# Fitting a minibinder to a DUF1311 protein

Let's begin with the surface our binder covers. It belongs to a DUF1311 domain-containing protein from Burkholderiales, and it is mostly helical, with aromatic and aliphatic side chains set among glutamines and lysines.

Here is the target: MRISITLALLGLMASSAQALPSDIKVLAQFDLGYAKCETRFAHMRGKRDEAYLALWKVKPDAKKRAELASVRKGAKYQQERQLAQKAMGNDTSPEMEEKLNRQCQATWAETQANRPQLKR

And here is the starting binder, 90 residues long: METEEERERKERAKEILRGLIEEFKRAKKEGRSKKELKRILEEMEDTAFNAGMFILASFLLFLRGFLNPGSPEFVKEASDLVEAVEELIA

Predicted complex (target, then binder):
């Protein structure tokens, strides 16, 4: 009760440090999907890092953007992206287009709600 | 900052999503059709959207809506997506 509980809690909280989602496959899958919003909504272009980090509830900053950029340069990312792209079809139905447009806009709203704090 | 009501709604949705993840894993293990696997992903997407988890719902839509059941990569990509969702809601 007296000492051990506090040390255990601090240890767990310190170890995570807002770990960047490191699953290369997840990033590749997300990037392919987000690109569909970028072609449809100009204000979403160039904001994939912000949206990806918002998915994980992580505040964007220059270090995290650089880490994601580094992952995307790797051969493993390119391989996973190609595999995901091969699995994709071409559903162009009006129903799918309407759904995509609605969910892109909702995604953007959530991304903006996750913007970084101004104080630093 | 989430309200208490928003937090509770999302926690209920996460419980539903965990059930759907288990259903997906079971359907895959039993060799159920790719059409049925895709339908489970659709239920996950709807569950996330109705709870206000919009980026998660869109992530599910991006792959579920565009995954080709005829593709040899379908089951692997769908499984990887489900594992990602499981991690996201942990």
């Amino acid at each position: 009760m007296r000492i051990s509980i506090t040390l255990a809690l601090l240890g767990l909280m310190a170890s995570s440090a807002q770990a960047l989602p490191s699953d290369i496959k997840v990033l590749a899958q997300f990037d392919l999907g987000y690109a569909k919003c970028e072609t449809r909504f100009a204000h979403m272009r160039g904001k994939r890092d912000e949206a990806y980090l918002a998915l994980w509830k992580v505040k964007p900053d220059a270090k995290k953007r650089a880490e994601l950029a580094s992952v995307r340069k790797g051969a493993k990312y390119q391989q996973e992206r190609q595999l995901a792209q091969k699995a994709m079809g071409n559903d162009t139905s009006p129903e799918m287009e309407e759904k995509l447009n609605r969910q892109c806009q909702a995604t953007w709203a959530e991304t903006q709600a996750n913007r970084p704090q101004l104080k630093r | 900052m989430e309200t208490e009501e928003e937090r509770e709604r999302k926690e209920r949705a996460k419980e539903i999503l965990r059930g759907l993840i288990e259903e997906f894993k079971r359907a895959k293990k039993e060799g159920r059709s790719k059409k049925e696997l895709k339908r489970i992903l659709e239920e996950m997407e709807d569950t996330a959207f109705n709870a206000g988890m919009f980026i998660l719902a869109s992530f599910l839509l991006f792959l579920r809506g565009f995954l080709n059941p005829g593709s040899p990569e379908f089951v692997k990509e769908a499984s990887d997506l489900v594992e990602a969702v499981e991690e996201l809601i942990a």

All structures and binding effects here are computed, and only experiments could confirm them.

The binder lays its third helix across the target, touching F30, Y34, L55 and Q103 there. Its fourth helix runs past target K25 and W56. We compare each mutant with the baseline, the best design so far.

## M53Q/F59W

We first pair M53Q, in a loop, with F59W in helix 3, and the combination is expected to hurt. Binder F59 rests against target V26, Q29, F30 and L55. Tryptophan instead meets target G33, C37 and Q103 and hydrogen-bonds to T107, and the binder shifts. M53 only grazes the target, so the larger ring is the likelier cause, though the pair cannot establish that.

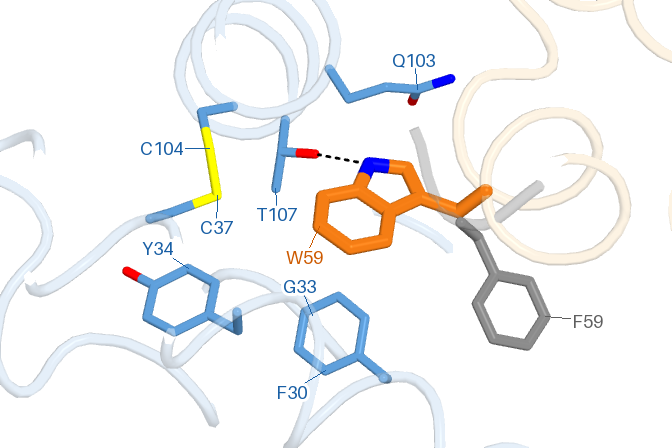
F59W, with the old side chain gray and the new one orange, near target G33, C37, Q103 and T107 in blue. Throughout, dashed lines are the polar contacts of just the one model drawn; a bond that most other predictions lack is treated as absent in the text.

## F62I/F66L

With F62I/F66L, two rings on helix 3 become aliphatic, and the modelled interface deteriorates sharply. Binder F62 touches target G33, Y34, C37 and L100, while isoleucine reaches only G33. Leucine at 66 keeps target K36 and M88 but loses M96. Hydrophobic character alone seems insufficient without a ring's reach.

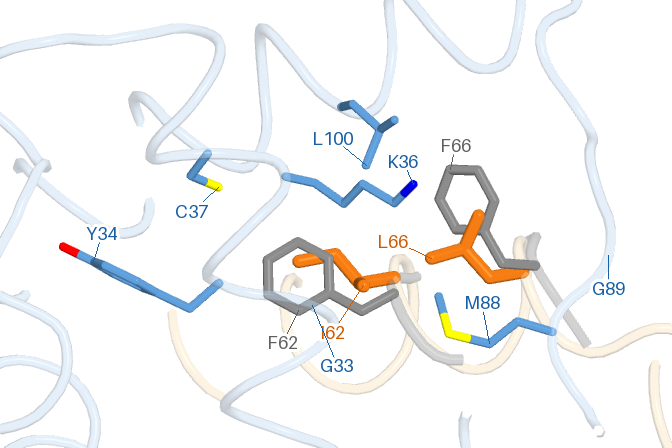
F62I/F66L beside target G33, Y34, K36, C37, M88 and L100.

## F59I

Now take F59I alone: it is expected to reduce affinity greatly. The ring's broad packing shrinks to a glancing contact with target V26, and binder I55 loses its hold on target T107. A short, branched side chain probably cannot span this patch.

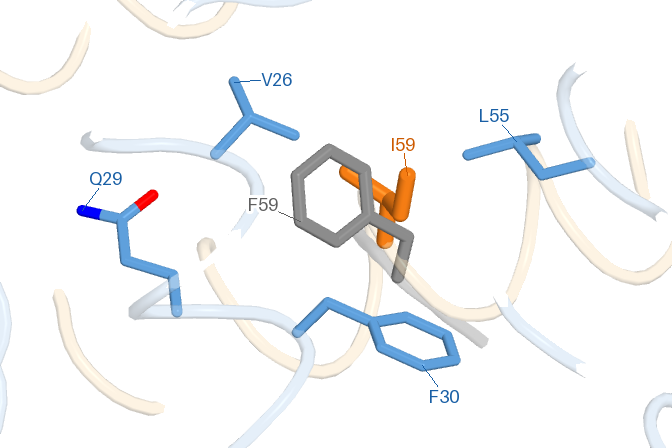
F59I with target V26, Q29, F30 and L55.

## F62W

F62W enlarges a ring on helix 3 and is expected to enhance affinity. Tryptophan keeps target G33, Y34 and C37 and exchanges L100 for F30, although binder F59 loses target L55. Glycine has no side chain, so target G33 plausibly leaves room for a broad, flat ring. This mutant becomes our baseline.

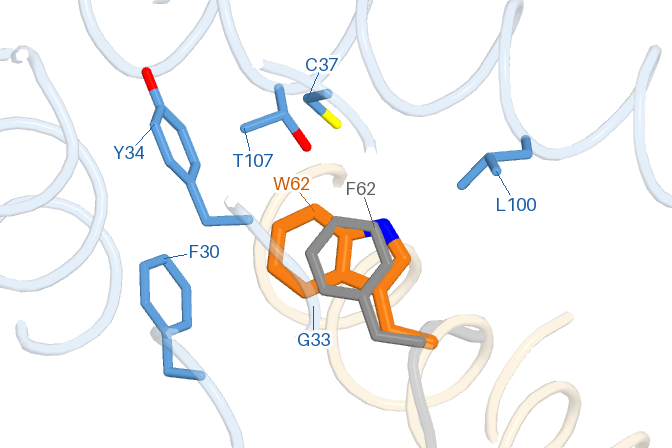
F62W among target F30, G33, Y34, C37 and L100.

## F54H

At the start of helix 3, F54H leaves the modelled interface about as good as before. Both rings lie against target A106, and the hydrogen bond to target E110 uses the binder's backbone, which either residue can supply. We keep F54.

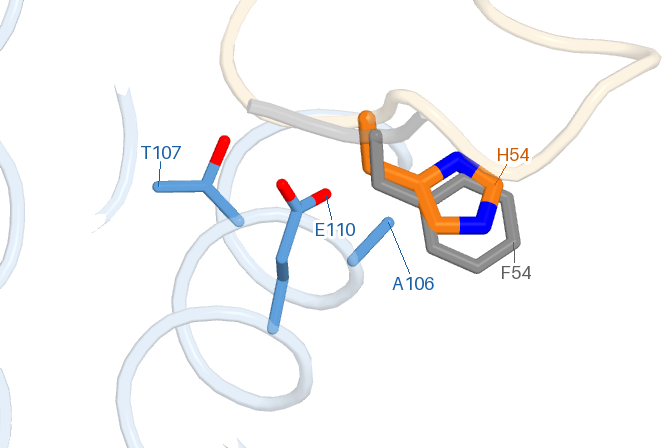
F54H near target A106, T107 and E110.

## L88W

Moving to helix 4, L88W is far inferior by the score. Leucine sits against target L55 and W56. Tryptophan keeps both, reaches target K57 and hydrogen-bonds to the L55 backbone, while binder E87 loses target W56. These contacts don't readily explain so large a setback.

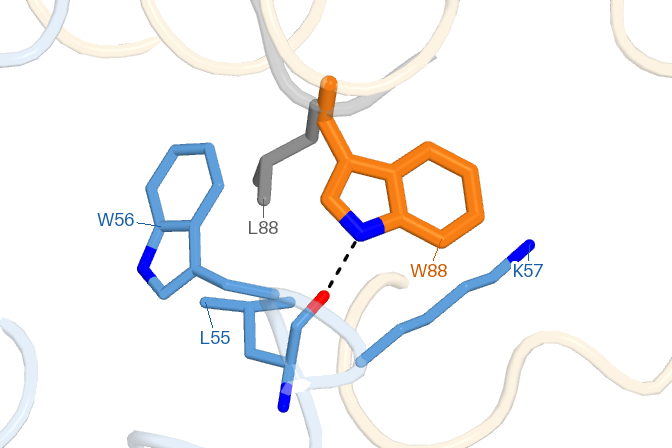
L88W alongside target L55, W56 and K57.

## L88F

What about L88F? It is expected to hurt badly. The ring still touches target L55 and W56, but the binder shifts, and helix 4 loses contacts that include a hydrogen bond from E77 to target Q29. Taken together, the two mutants suggest that aromatic bulk fits poorly at 88.

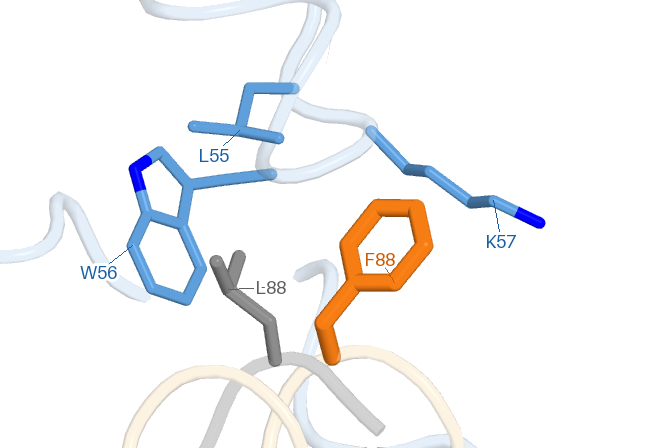
L88F alongside target L55, W56 and K57.

## E73V

E73V removes a charge from helix 4, with essentially no change in predicted affinity. Glutamate touches target A87, whereas valine finds no lasting partner. That contact appears dispensable, and the baseline stays.

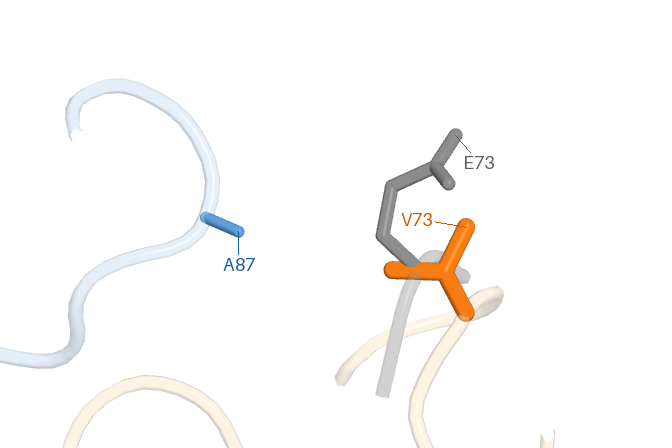
E73V and target A87.

## F66K/A84S

Next comes F66K/A84S, on helices 3 and 4, which is expected to reduce affinity severely. In the baseline, binder F66 lies against target K36 and M88, and binder A84 against target V26. The mutant cannot be placed reliably, so its contacts are unknown. Replacing a ring with a positive charge near target K36 is one possible cause.

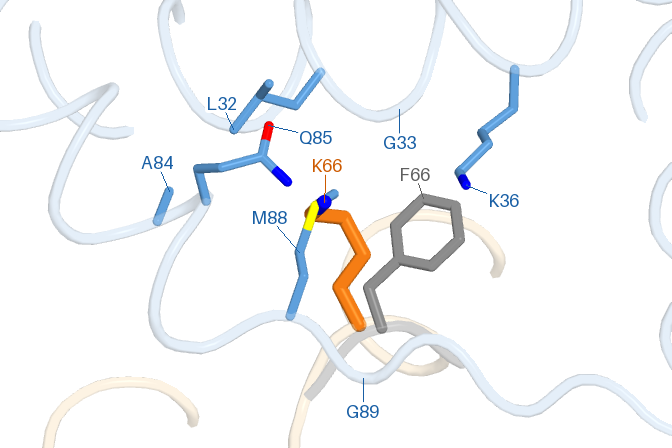
F66K, with the mutant overlaid on the baseline's pose, near target K36, M88 and G89.

## S58E

The modelled interface deteriorates greatly with S58E, in helix 3. Serine hydrogen-bonds to target T107 and the backbone of target Q103. Glutamate still engages Q103 but loses T107, and binder W62 parts from target F30 and Y34. This spot probably has room for a small hydroxyl and little for a long, charged side chain.

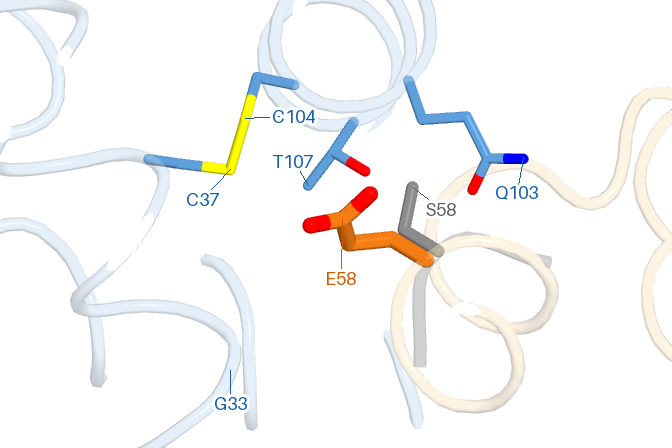
S58E among target G33, C37, Q103 and T107.

## L61A

L61A shortens a helix 3 side chain and is expected to hurt considerably. Leucine spans target M96, K99 and Q103, while alanine reaches only Q103. The likely cost is lost nonpolar packing, which even lysine and glutamine can offer along their carbon chains.

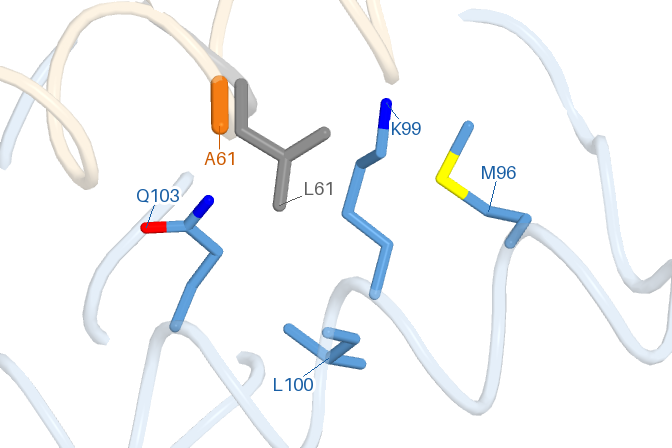
L61A facing target M96, K99, L100 and Q103.

## K25R/E87A

Now we change binder helices 1 and 4 with K25R/E87A, and the mutant is far superior by the score. Neither lysine nor arginine at binder position 25 holds a target contact. Alanine at 87 touches target W56, as glutamate does, and some contacts elsewhere disappear, so the contacts leave the gain unexplained. Removing a charge beside W56 might help, but we cannot credit either mutation alone. Both join W62 in the baseline.

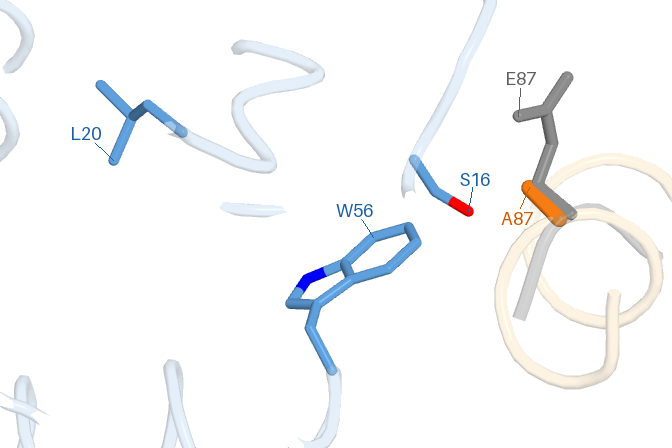
Binder E87A near target S16, L20 and W56.

## F54H/D80E

F54H returns with D80E in helix 4, and the pair is expected to reduce affinity. Histidine again preserves the contacts at 54. Glutamate at 80 retains aspartate's salt bridge to target K25 but loses the packing against it. Since F54H alone is neutral on the earlier baseline, suspicion falls on the longer acid.

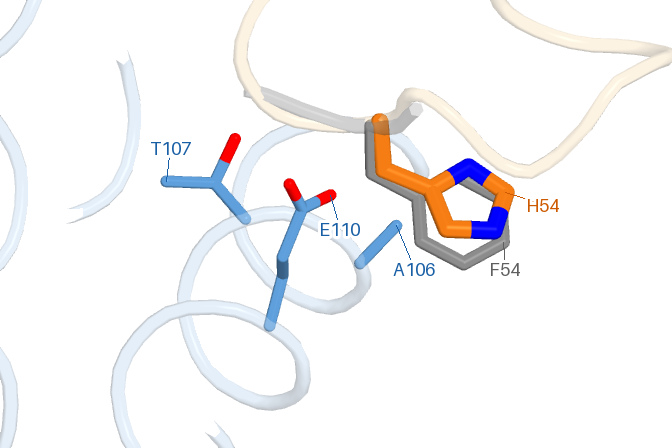
F54H beside target A106, T107 and E110.

## L61S/S79V

With L61S/S79V, the modelled interface deteriorates markedly. Position 79, on helix 4, has no stable target contact either way. Serine at 61 hydrogen-bonds to target Q103 but gives up leucine's packing against target M96, K99, L100 and Q103. As with alanine, missing hydrophobic bulk is the probable problem.

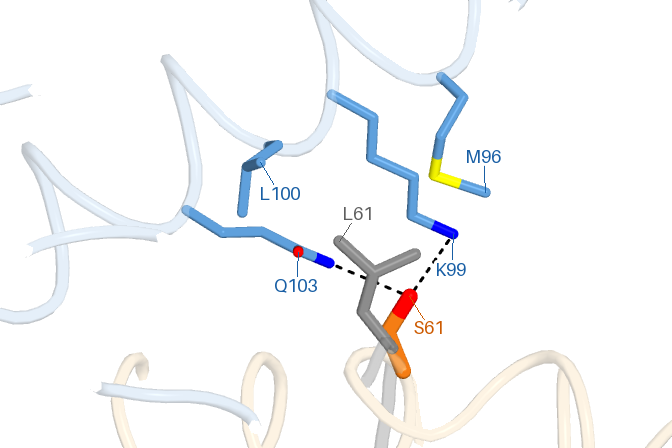
L61S facing target M96, K99, L100 and Q103.

## R64Y

R64Y, on helix 3, is inferior by the score. Arginine puts a positive charge near target K99, and tyrosine replaces that apparent repulsion with a hydrogen bond. The binder also gains contacts with target A87. Its L61 does lose target L100, which may offset these gains, but the explanation is uncertain.

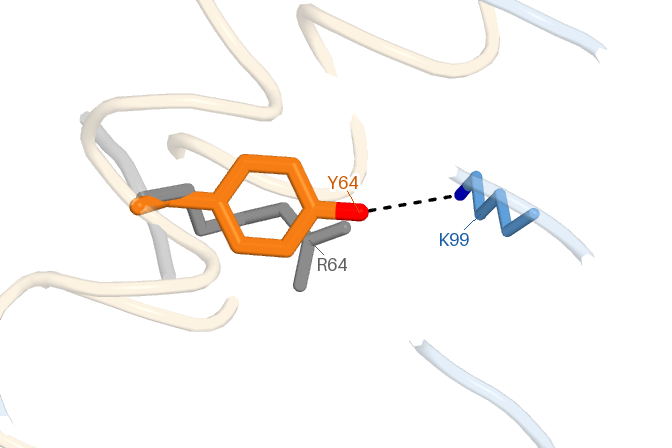
R64Y next to target K99.

## W62F

W62F restores the starting residue and is expected to hurt substantially. In this baseline, tryptophan covers target F30, G33 and Y34. Phenylalanine picks up target C37 and L100 but lets go of F30. Both directions of this swap therefore favor tryptophan, perhaps for that aromatic contact.

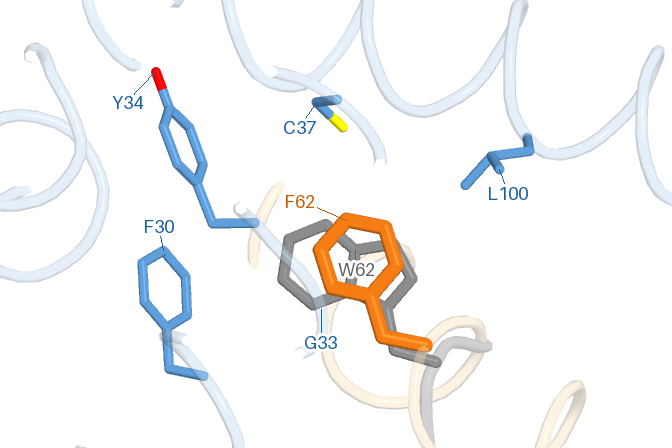
W62F among target F30, G33, Y34, C37 and L100.

## W62Y

Tyrosine at the same position, W62Y, is expected to reduce affinity sharply. It touches the same target residues as phenylalanine and likewise misses target F30, which binder I55 also loses. A hydroxyl apparently cannot stand in for tryptophan's second ring.

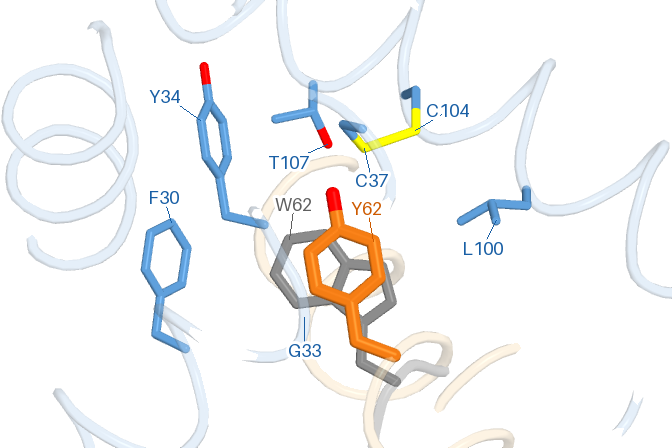
W62Y among target F30, G33, Y34, C37 and L100.

## K25R/F62W/E87A

Our best design overall carries K25R/F62W/E87A. It is far superior to the start by the score, and its interface is predicted with confidence.

Here is its sequence: METEEERERKERAKEILRGLIEEFRRAKKEGRSKKELKRILEEMEDTAFNAGMFILASFLLWLRGFLNPGSPEFVKEASDLVEAVEALIA

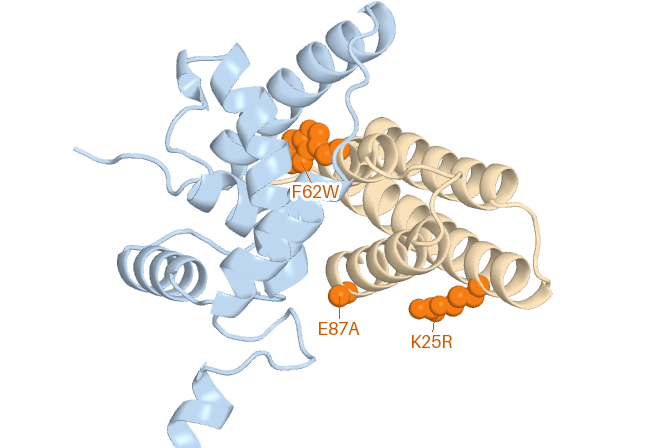
The whole final complex, with the target pale blue, the binder pale orange and the side chains of K25R/F62W/E87A as orange spheres.

So what does this target want? The predictions favor a hydrophobic face on binder helix 3. That means phenylalanine at 59 against target V26, Q29 and F30, leucine at 61 against target M96 and K99, and tryptophan at 62 over target F30, G33 and Y34. A small hydrogen-bonding serine fits among them at 58. Phenylalanine also seems preferred at 66, although we only see it changed in pairs. Binder I55 adds broad packing but remains untested.

On helix 4, the predictions favor leucine at 88 against target L55 and W56, and probably aspartate at 80 opposite target K25. Binder A87 is favored together with R25 on helix 1, while position 54 tolerates histidine and 73 tolerates valine.

The modelled results argue against shrinking binder residues 59, 61 or 62, and against glutamate at 58, tyrosine at 64 or an aromatic ring at 88, even when the change brings a new hydrogen bond.